Scientist: The target is uroporphyrinogen-III synthase from Bradyrhizobium.

Target sequence: MVALVLARPEINSLSDLNNKNIAITEKQSASSGRVSAALMAAGAAEVQFSEVKTSAIDRLMSGEVAAAVLLASREAADLFPELAGFRTFRVPLTQKARL

Starting nanobody: QVQLQESGGGLVQAGGSLRLTCALSERLSRSYILGWFRQPPGKEREFVASLFLLGGATHYTDSVKGRFTISRDNAENTLYLQMNSLKTEDTAVYYCAALDLDGPLEDEDSIYWGQGTQVTVSS

Backbone model:
Amino acid sequence: MVALVLARPEINSLSDLNNKNIAITEKQSASSGRVSAALMAAGAAEVQFSEVKTSAIDRLMSGEVAAAVLLASREAADLFPELAGFRTFRVPLTQKARL
Amino acid sequence: QVQLQESGGGLVQAGGSLRLTCALSERLSRSYILGWFRQPPGKEREFVASLFLLGGATHYTDSVKGRFTISRDNAENTLYLQMNSLKTEDTAVYYCAALDLDGPLEDEDSIYWGQGTQVTVSS
């Protein structure tokens, strides 16, 4: 499992997400602790999650958030190798999220 | 739940062409990425190509760039893989796949898979 971070093109590293809003879908909100822990370990220690009901991707496209994030299997992550107009980060998950 | 059904596989000589078709059971929202994977004999399933429905961006594994083209027909709910200049190394079961970026993702596999179609490239 990895955390896939799909970010706007001005985001050059995970630390650029500090103090930025990051969208996560309501369906994945139970995993937000795991995602936060993984982002912190990778250098994005102060992110602000916005839970959205319909589409994190729409919020990213509108500029409302700096990134959209999801947890993905390895094969799901392969579907994201490079998307034009976005930056993609793969953040490894080494254990269950800390409380 | 979206269901996927591949067709168009078969036996073809090296240098030939095939077009794979993936029928989708419903129209998918723009939050989906569609793709093709393949499983060569005795190997693990590997990524081939993807198409992001929002904006239509595509991506290909290096070994198929310039030879394979992923596309879709939204009116027919159909994903295609055009395979040209086929090589014996392209022999595999080909799977279409769909991933909803706004869907629930857990420790289990979150990709919707078709049943696969066999492509065999002879020398």

Colleague: Every structure and outcome here is a computational prediction, and none comes from an assay.

Scientist: Numbering sequentially along each chain, the first mutation is L99V, in CDR3. The binder's Leu99 packs against target Ala76, Leu79 and Phe80. What does valine do?

Colleague: It is expected to help, and this variant becomes the reference. Val99 keeps only the contact with target Leu79, while binder Phe52 and Ala57 now reach target Pro81. The shorter side chain may let the neighbouring surface settle closer.

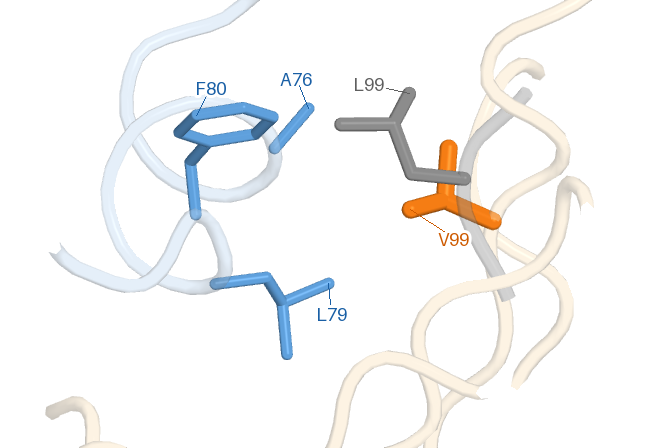
L99V with target Ala76, Leu79 and Phe80, showing the old side chain in gray, the new in orange and target residues in blue. These views use one predicted model apiece and draw its polar contacts as dashes; the description keeps to bonds found in a majority of the models.

Scientist: In CDR2, Ser50 rests against target Leu79 and hydrogen-bonds to its backbone. What about S50V?

Colleague: That is expected to hurt badly. No reliable pose emerges, but valine has no hydroxyl, so losing the hydrogen bond is a plausible cause.

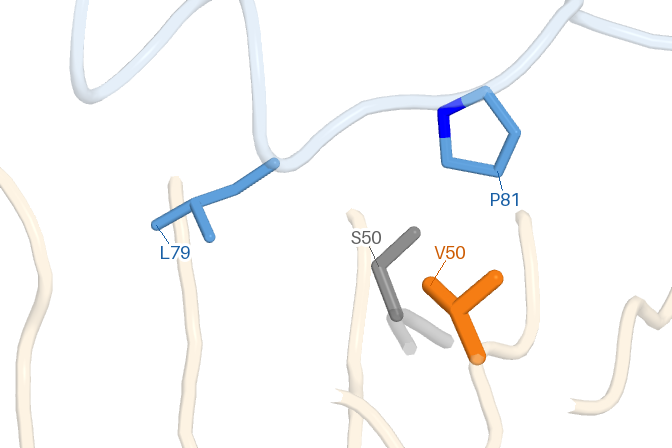
S50V with target Leu79 and Pro81.

Scientist: And I33F with D102T? Ile33, in CDR1, touches target Leu79 and Phe80. Binder Asp102 meets target Ser55 and hydrogen-bonds to its backbone.

Colleague: The pair is expected to hurt. Phe33 contacts target Phe80 and Leu83, and the backbone of Thr102 bonds to target Thr25. Binder Arg45 also loses its salt bridge to target Glu75. This variant cannot separate the two mutations' effects.

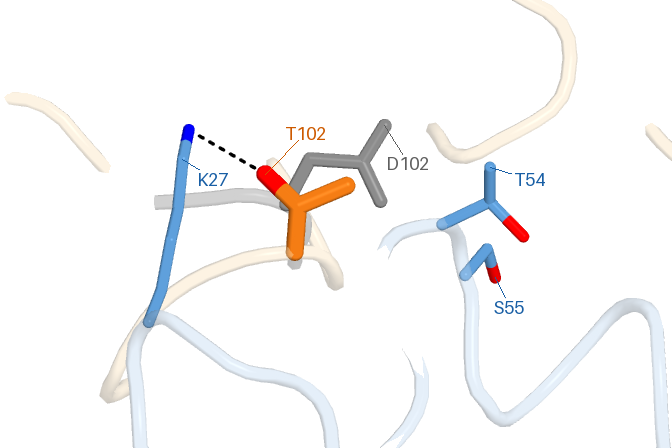
D102T with target Lys27, Thr54 and Ser55.

Scientist: Take D102Y with D107R. Asp102 has that same hold on target Ser55, while Asp107, also in CDR3, only grazes target Ser73.

Colleague: Together they are expected to help, and both enter the reference. Tyr102 lies against target Ser55 and hydrogen-bonds to target Asp58, and binder Glu106 gains a bond to target Gln28. Arg107 has no stable partner. Shedding negative charge may suit a site with several acidic residues, though neither mutation earns the credit alone.

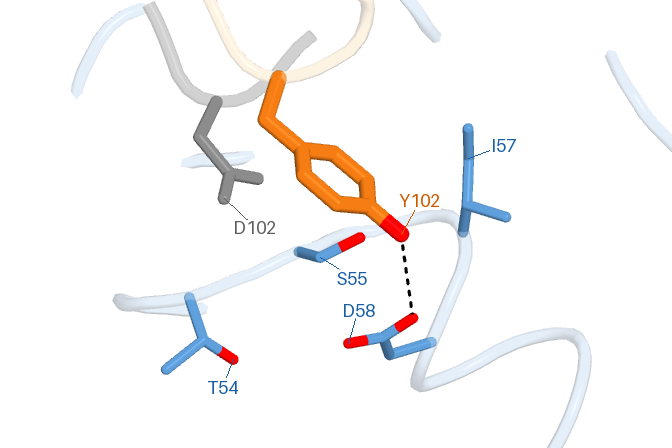
D102Y with target Thr54, Ser55, Ile57 and Asp58.

Scientist: What of I33F with G35I, both in CDR1? Ile33 now touches target Leu79, Phe80 and Pro81, and Gly35 just brushes that leucine.

Colleague: They are expected to hurt severely. The complex has no dependable pose, so I can only infer that the two larger side chains crowd the area around target Leu79.

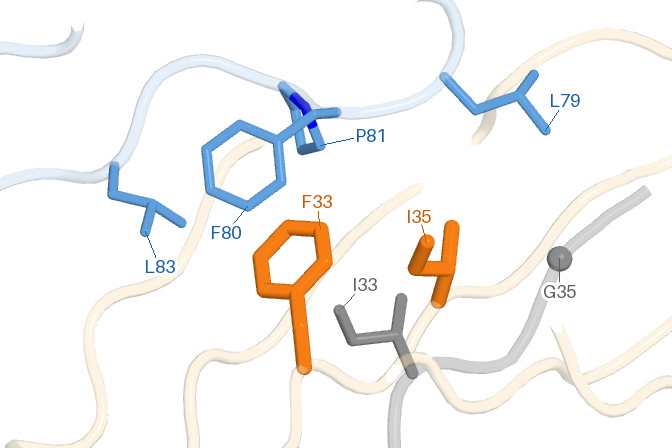
I33F and G35I with target Leu79, Phe80, Pro81 and Leu83.

Scientist: Next is L101V with Y102D. Binder Leu101 sits against target Ile57 and Phe80, and Tyr102 engages target Ser55 and Asp58.

Colleague: This combination is expected to help, so the reference now carries L99V, L101V and D107R. Val101 keeps both hydrophobic partners, the restored Asp102 hydrogen-bonds to target Ser55, and binder Leu105 gains target Phe80. A smaller residue at 101 may make room for that leucine, but its effect is not isolated.

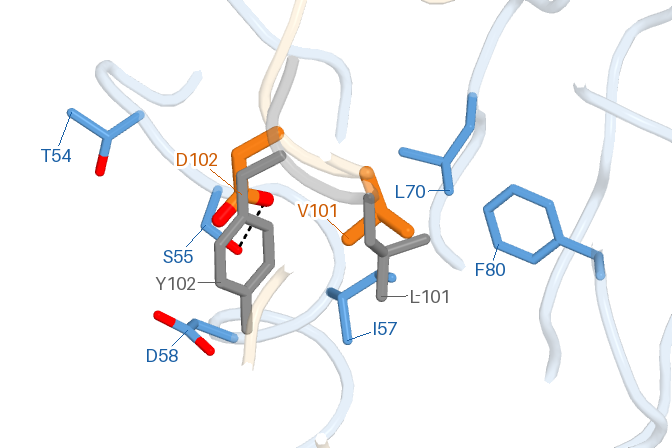
Y102D and L101V with target Thr54, Ser55, Ile57, Asp58, Leu70 and Phe80.

Scientist: Binder Leu105 nestles among target Leu70, Ala72 and Phe80, with a backbone-to-backbone hydrogen bond to target Ser73. How does L105Y fare?

Colleague: It is expected to hurt greatly. Tyr105 lies against target Gln28 and Leu71 instead, and binder Glu106 loses its hydrogen bonds to both. The ring probably cannot fit where leucine sits and displaces its neighbour.

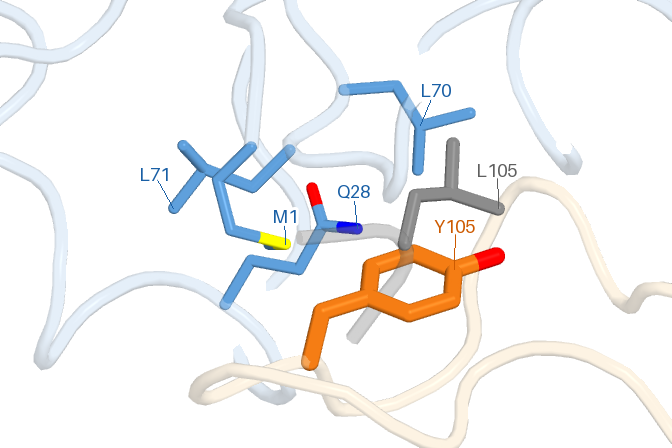
L105Y, with the old binder laid onto the new pose, beside target Met1, Gln28, Leu70 and Leu71.

Scientist: How about I33V with G35A? Ile33 contacts target Leu79 and Phe80, while Gly35 scarcely reaches the former.

Colleague: Small as they are, these mutations are expected to hurt a lot. Val33 retains only target Phe80, and Ala35 makes no lasting contact. Poorer coverage of target Leu79 may contribute.

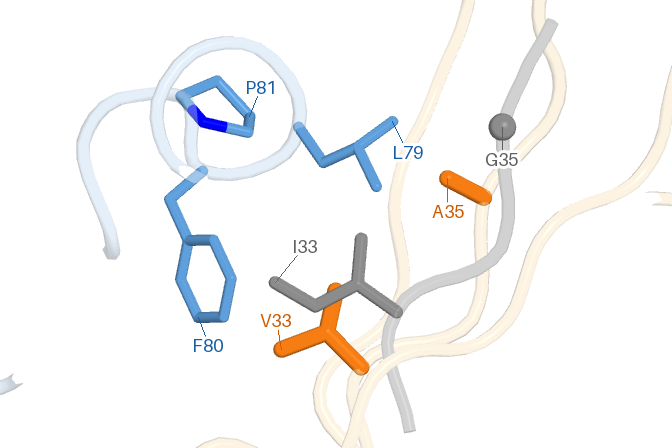
I33V and G35A with target Leu79, Phe80 and Pro81.

Scientist: Ile111, in CDR3, leans on Glu75 and Ala76 in a target helix. What happens with I111V?

Colleague: The trim is expected to hurt. Val111 touches target Ala76 and Leu79 but leaves Glu75, so isoleucine's extra carbon may fit this stretch of helix better.

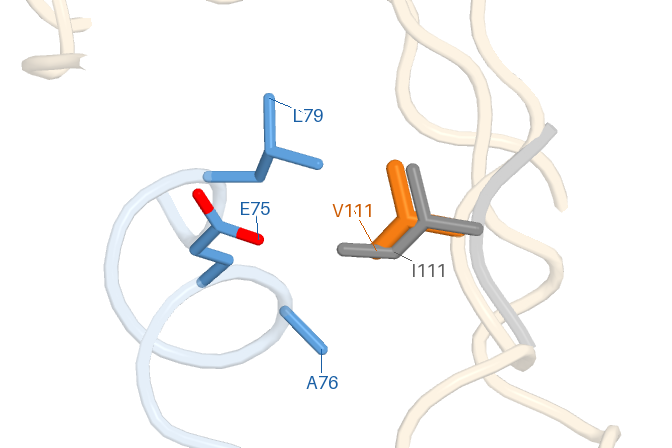
I111V with target Glu75, Ala76 and Leu79.

Scientist: And D102Q, at the aspartate that touches and hydrogen-bonds to target Ser55?

Colleague: Glutamine is expected to hurt. It only skims target Ser55 and Asp58. Aspartate and tyrosine each hydrogen-bond to one of those, so the missing bond is a likely cost.

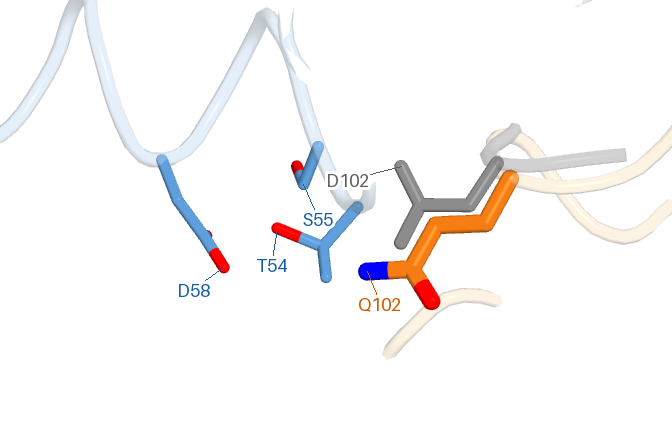
D102Q with target Thr54, Ser55 and Asp58.

Scientist: What does I33F do alone? The isoleucine still rests on target Leu79 and Phe80.

Colleague: By itself it is expected to hurt sharply. Phe33 keeps both partners and adds target Pro81, but binder Leu105 loses target Phe80 and binder Glu106 loses target Leu71. The ring seems to gain local contact at the expense of CDR3.

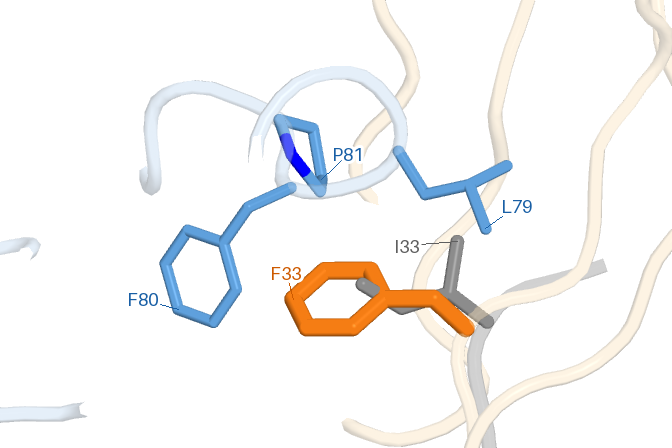
I33F with target Leu79, Phe80 and Pro81.

Scientist: Binder Val101 touches target Ile57 and Phe80. What is the prediction for V101F?

Colleague: It is expected to hurt substantially. Phe101 reaches target Leu4, Leu70, Ala72, Ala76 and Phe80, while binder Leu105 loses target Leu70, Ala72 and the bond to Ser73. The two binder residues apparently compete for one pocket.

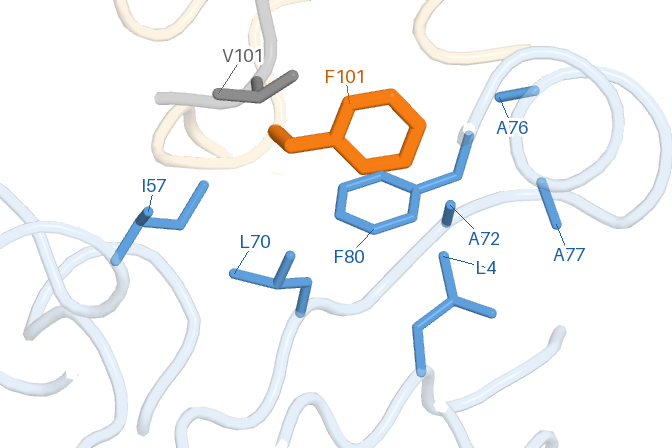
V101F with target Leu4, Ile57, Leu70, Ala72, Ala76, Ala77 and Phe80.

Scientist: Consider L54E with E106D. Leu54, in CDR2, lightly brushes target Ile57 and Met61. Binder Glu106 contacts target Met1 and Leu71, pairs backbones with the latter, and hydrogen-bonds to target Gln28.

Colleague: This variant is expected to hurt. Glu54 hardly meets target Met61, and Asp106 touches target Met1, Leu71 and Ala72 without either hydrogen bond. Aspartate's shorter reach could be responsible, as could the new charge at 54.

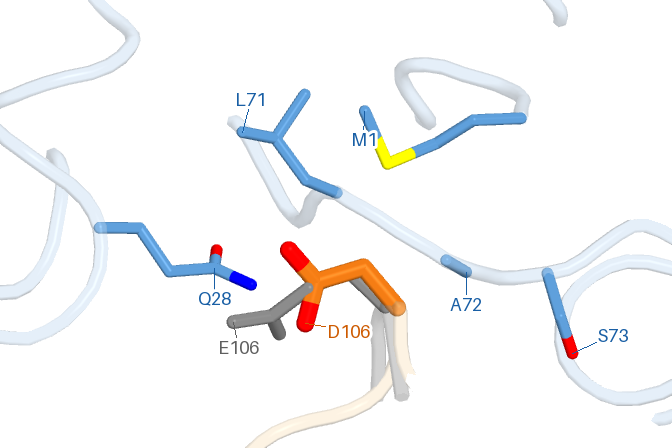
E106D with target Met1, Gln28, Leu71, Ala72 and Ser73.

Scientist: Back at the valine against target Ile57 and Phe80, what about V101E?

Colleague: Glutamate is expected to hurt badly. It keeps both contacts, and its backbone bonds to target Gln28. The likely penalty is burying a charge among hydrophobic side chains.

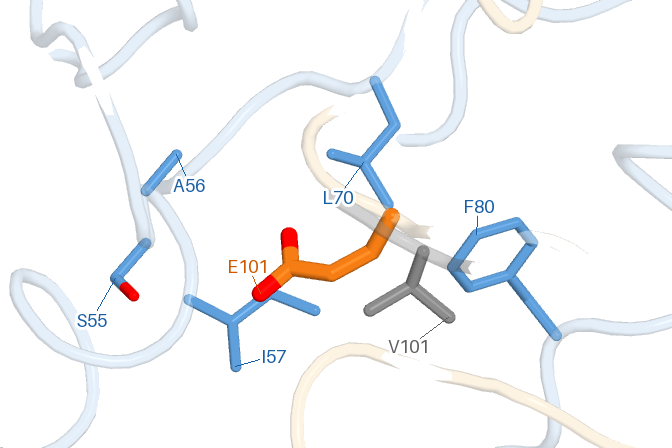
V101E with target Ser55, Ala56, Ile57, Leu70 and Phe80.

Scientist: And I33V with L105N? Ile33 covers target Leu79 and Phe80, and the Leu105 side chain meets target Leu70, Ala72 and Phe80.

Colleague: The two are expected to hurt greatly. Val33 keeps its partners, whereas Asn105 holds only the backbone bond to target Ser73, and binder Glu106 loses its hydrogen bonds. A polar amide probably suits this pocket poorly, though I33V may share the blame.

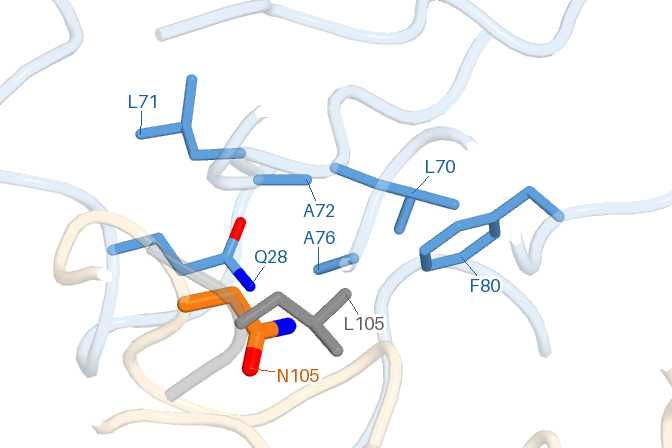
L105N with target Gln28, Leu70, Leu71, Ala72, Ala76 and Phe80.

Scientist: What about V101P, again at the valine beside target Ile57 and Phe80?

Colleague: Proline is expected to hurt severely. It retains target Phe80 but loses Ile57, and its constrained backbone may distort CDR3.

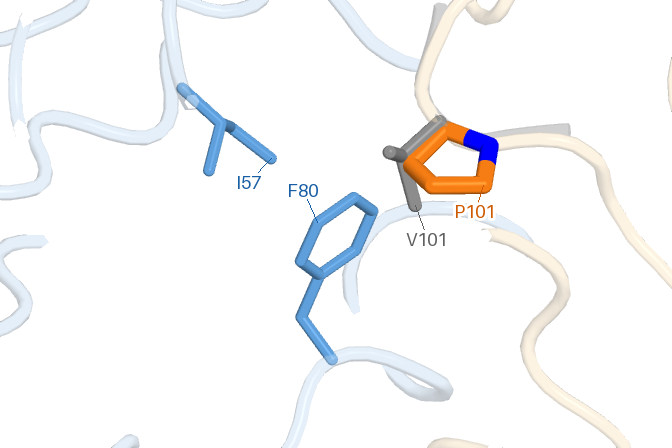
V101P with target Ile57 and Phe80.

Scientist: Which design comes out best overall?

Colleague: The reference with L99V, L101V and D107R. Together these mutations are expected to help greatly relative to the start, and the interface is predicted with confidence.

Its sequence: QVQLQESGGGLVQAGGSLRLTCALSERLSRSYILGWFRQPPGKEREFVASLFLLGGATHYTDSVKGRFTISRDNAENTLYLQMNSLKTEDTAVYYCAAVDVDGPLEREDSIYWGQGTQVTVSS

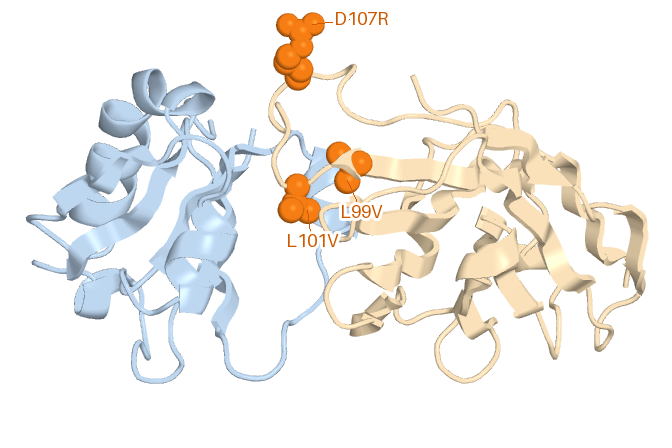
The final complex, with the target in pale blue, the binder in pale orange and side chains that differ from the start as orange spheres.

Scientist: So what does this target want from a binder?

Colleague: The predictions favor closely fitted aliphatic side chains around target Leu79 and Phe80 and nearby Ile57, Leu70 and Ala76. The binder supplies Ile33, Val99, Val101, Leu105 and Ile111. Its framework Phe37, Phe47 and Trp113 cover the target helix, and Arg45 pairs with target Glu75, though no variant changes those positions.

They also favor hydrogen bonds from binder Ser50 to the backbone of target Leu79, from binder Asp102 to target Ser55, and from binder Glu106 to target Gln28 and Leu71. Binder Arg107 is carried along without a clear role of its own.

In the binder, they argue against aromatic rings at 33, 101 and 105, glutamate or proline at 101, and valine at 50 or 111. Replacing Gly35 or putting asparagine at 105 also looks risky, though that rests on paired mutations. Extra contacts from one side chain appear to be a poor trade when they unseat Leu105 or Glu106.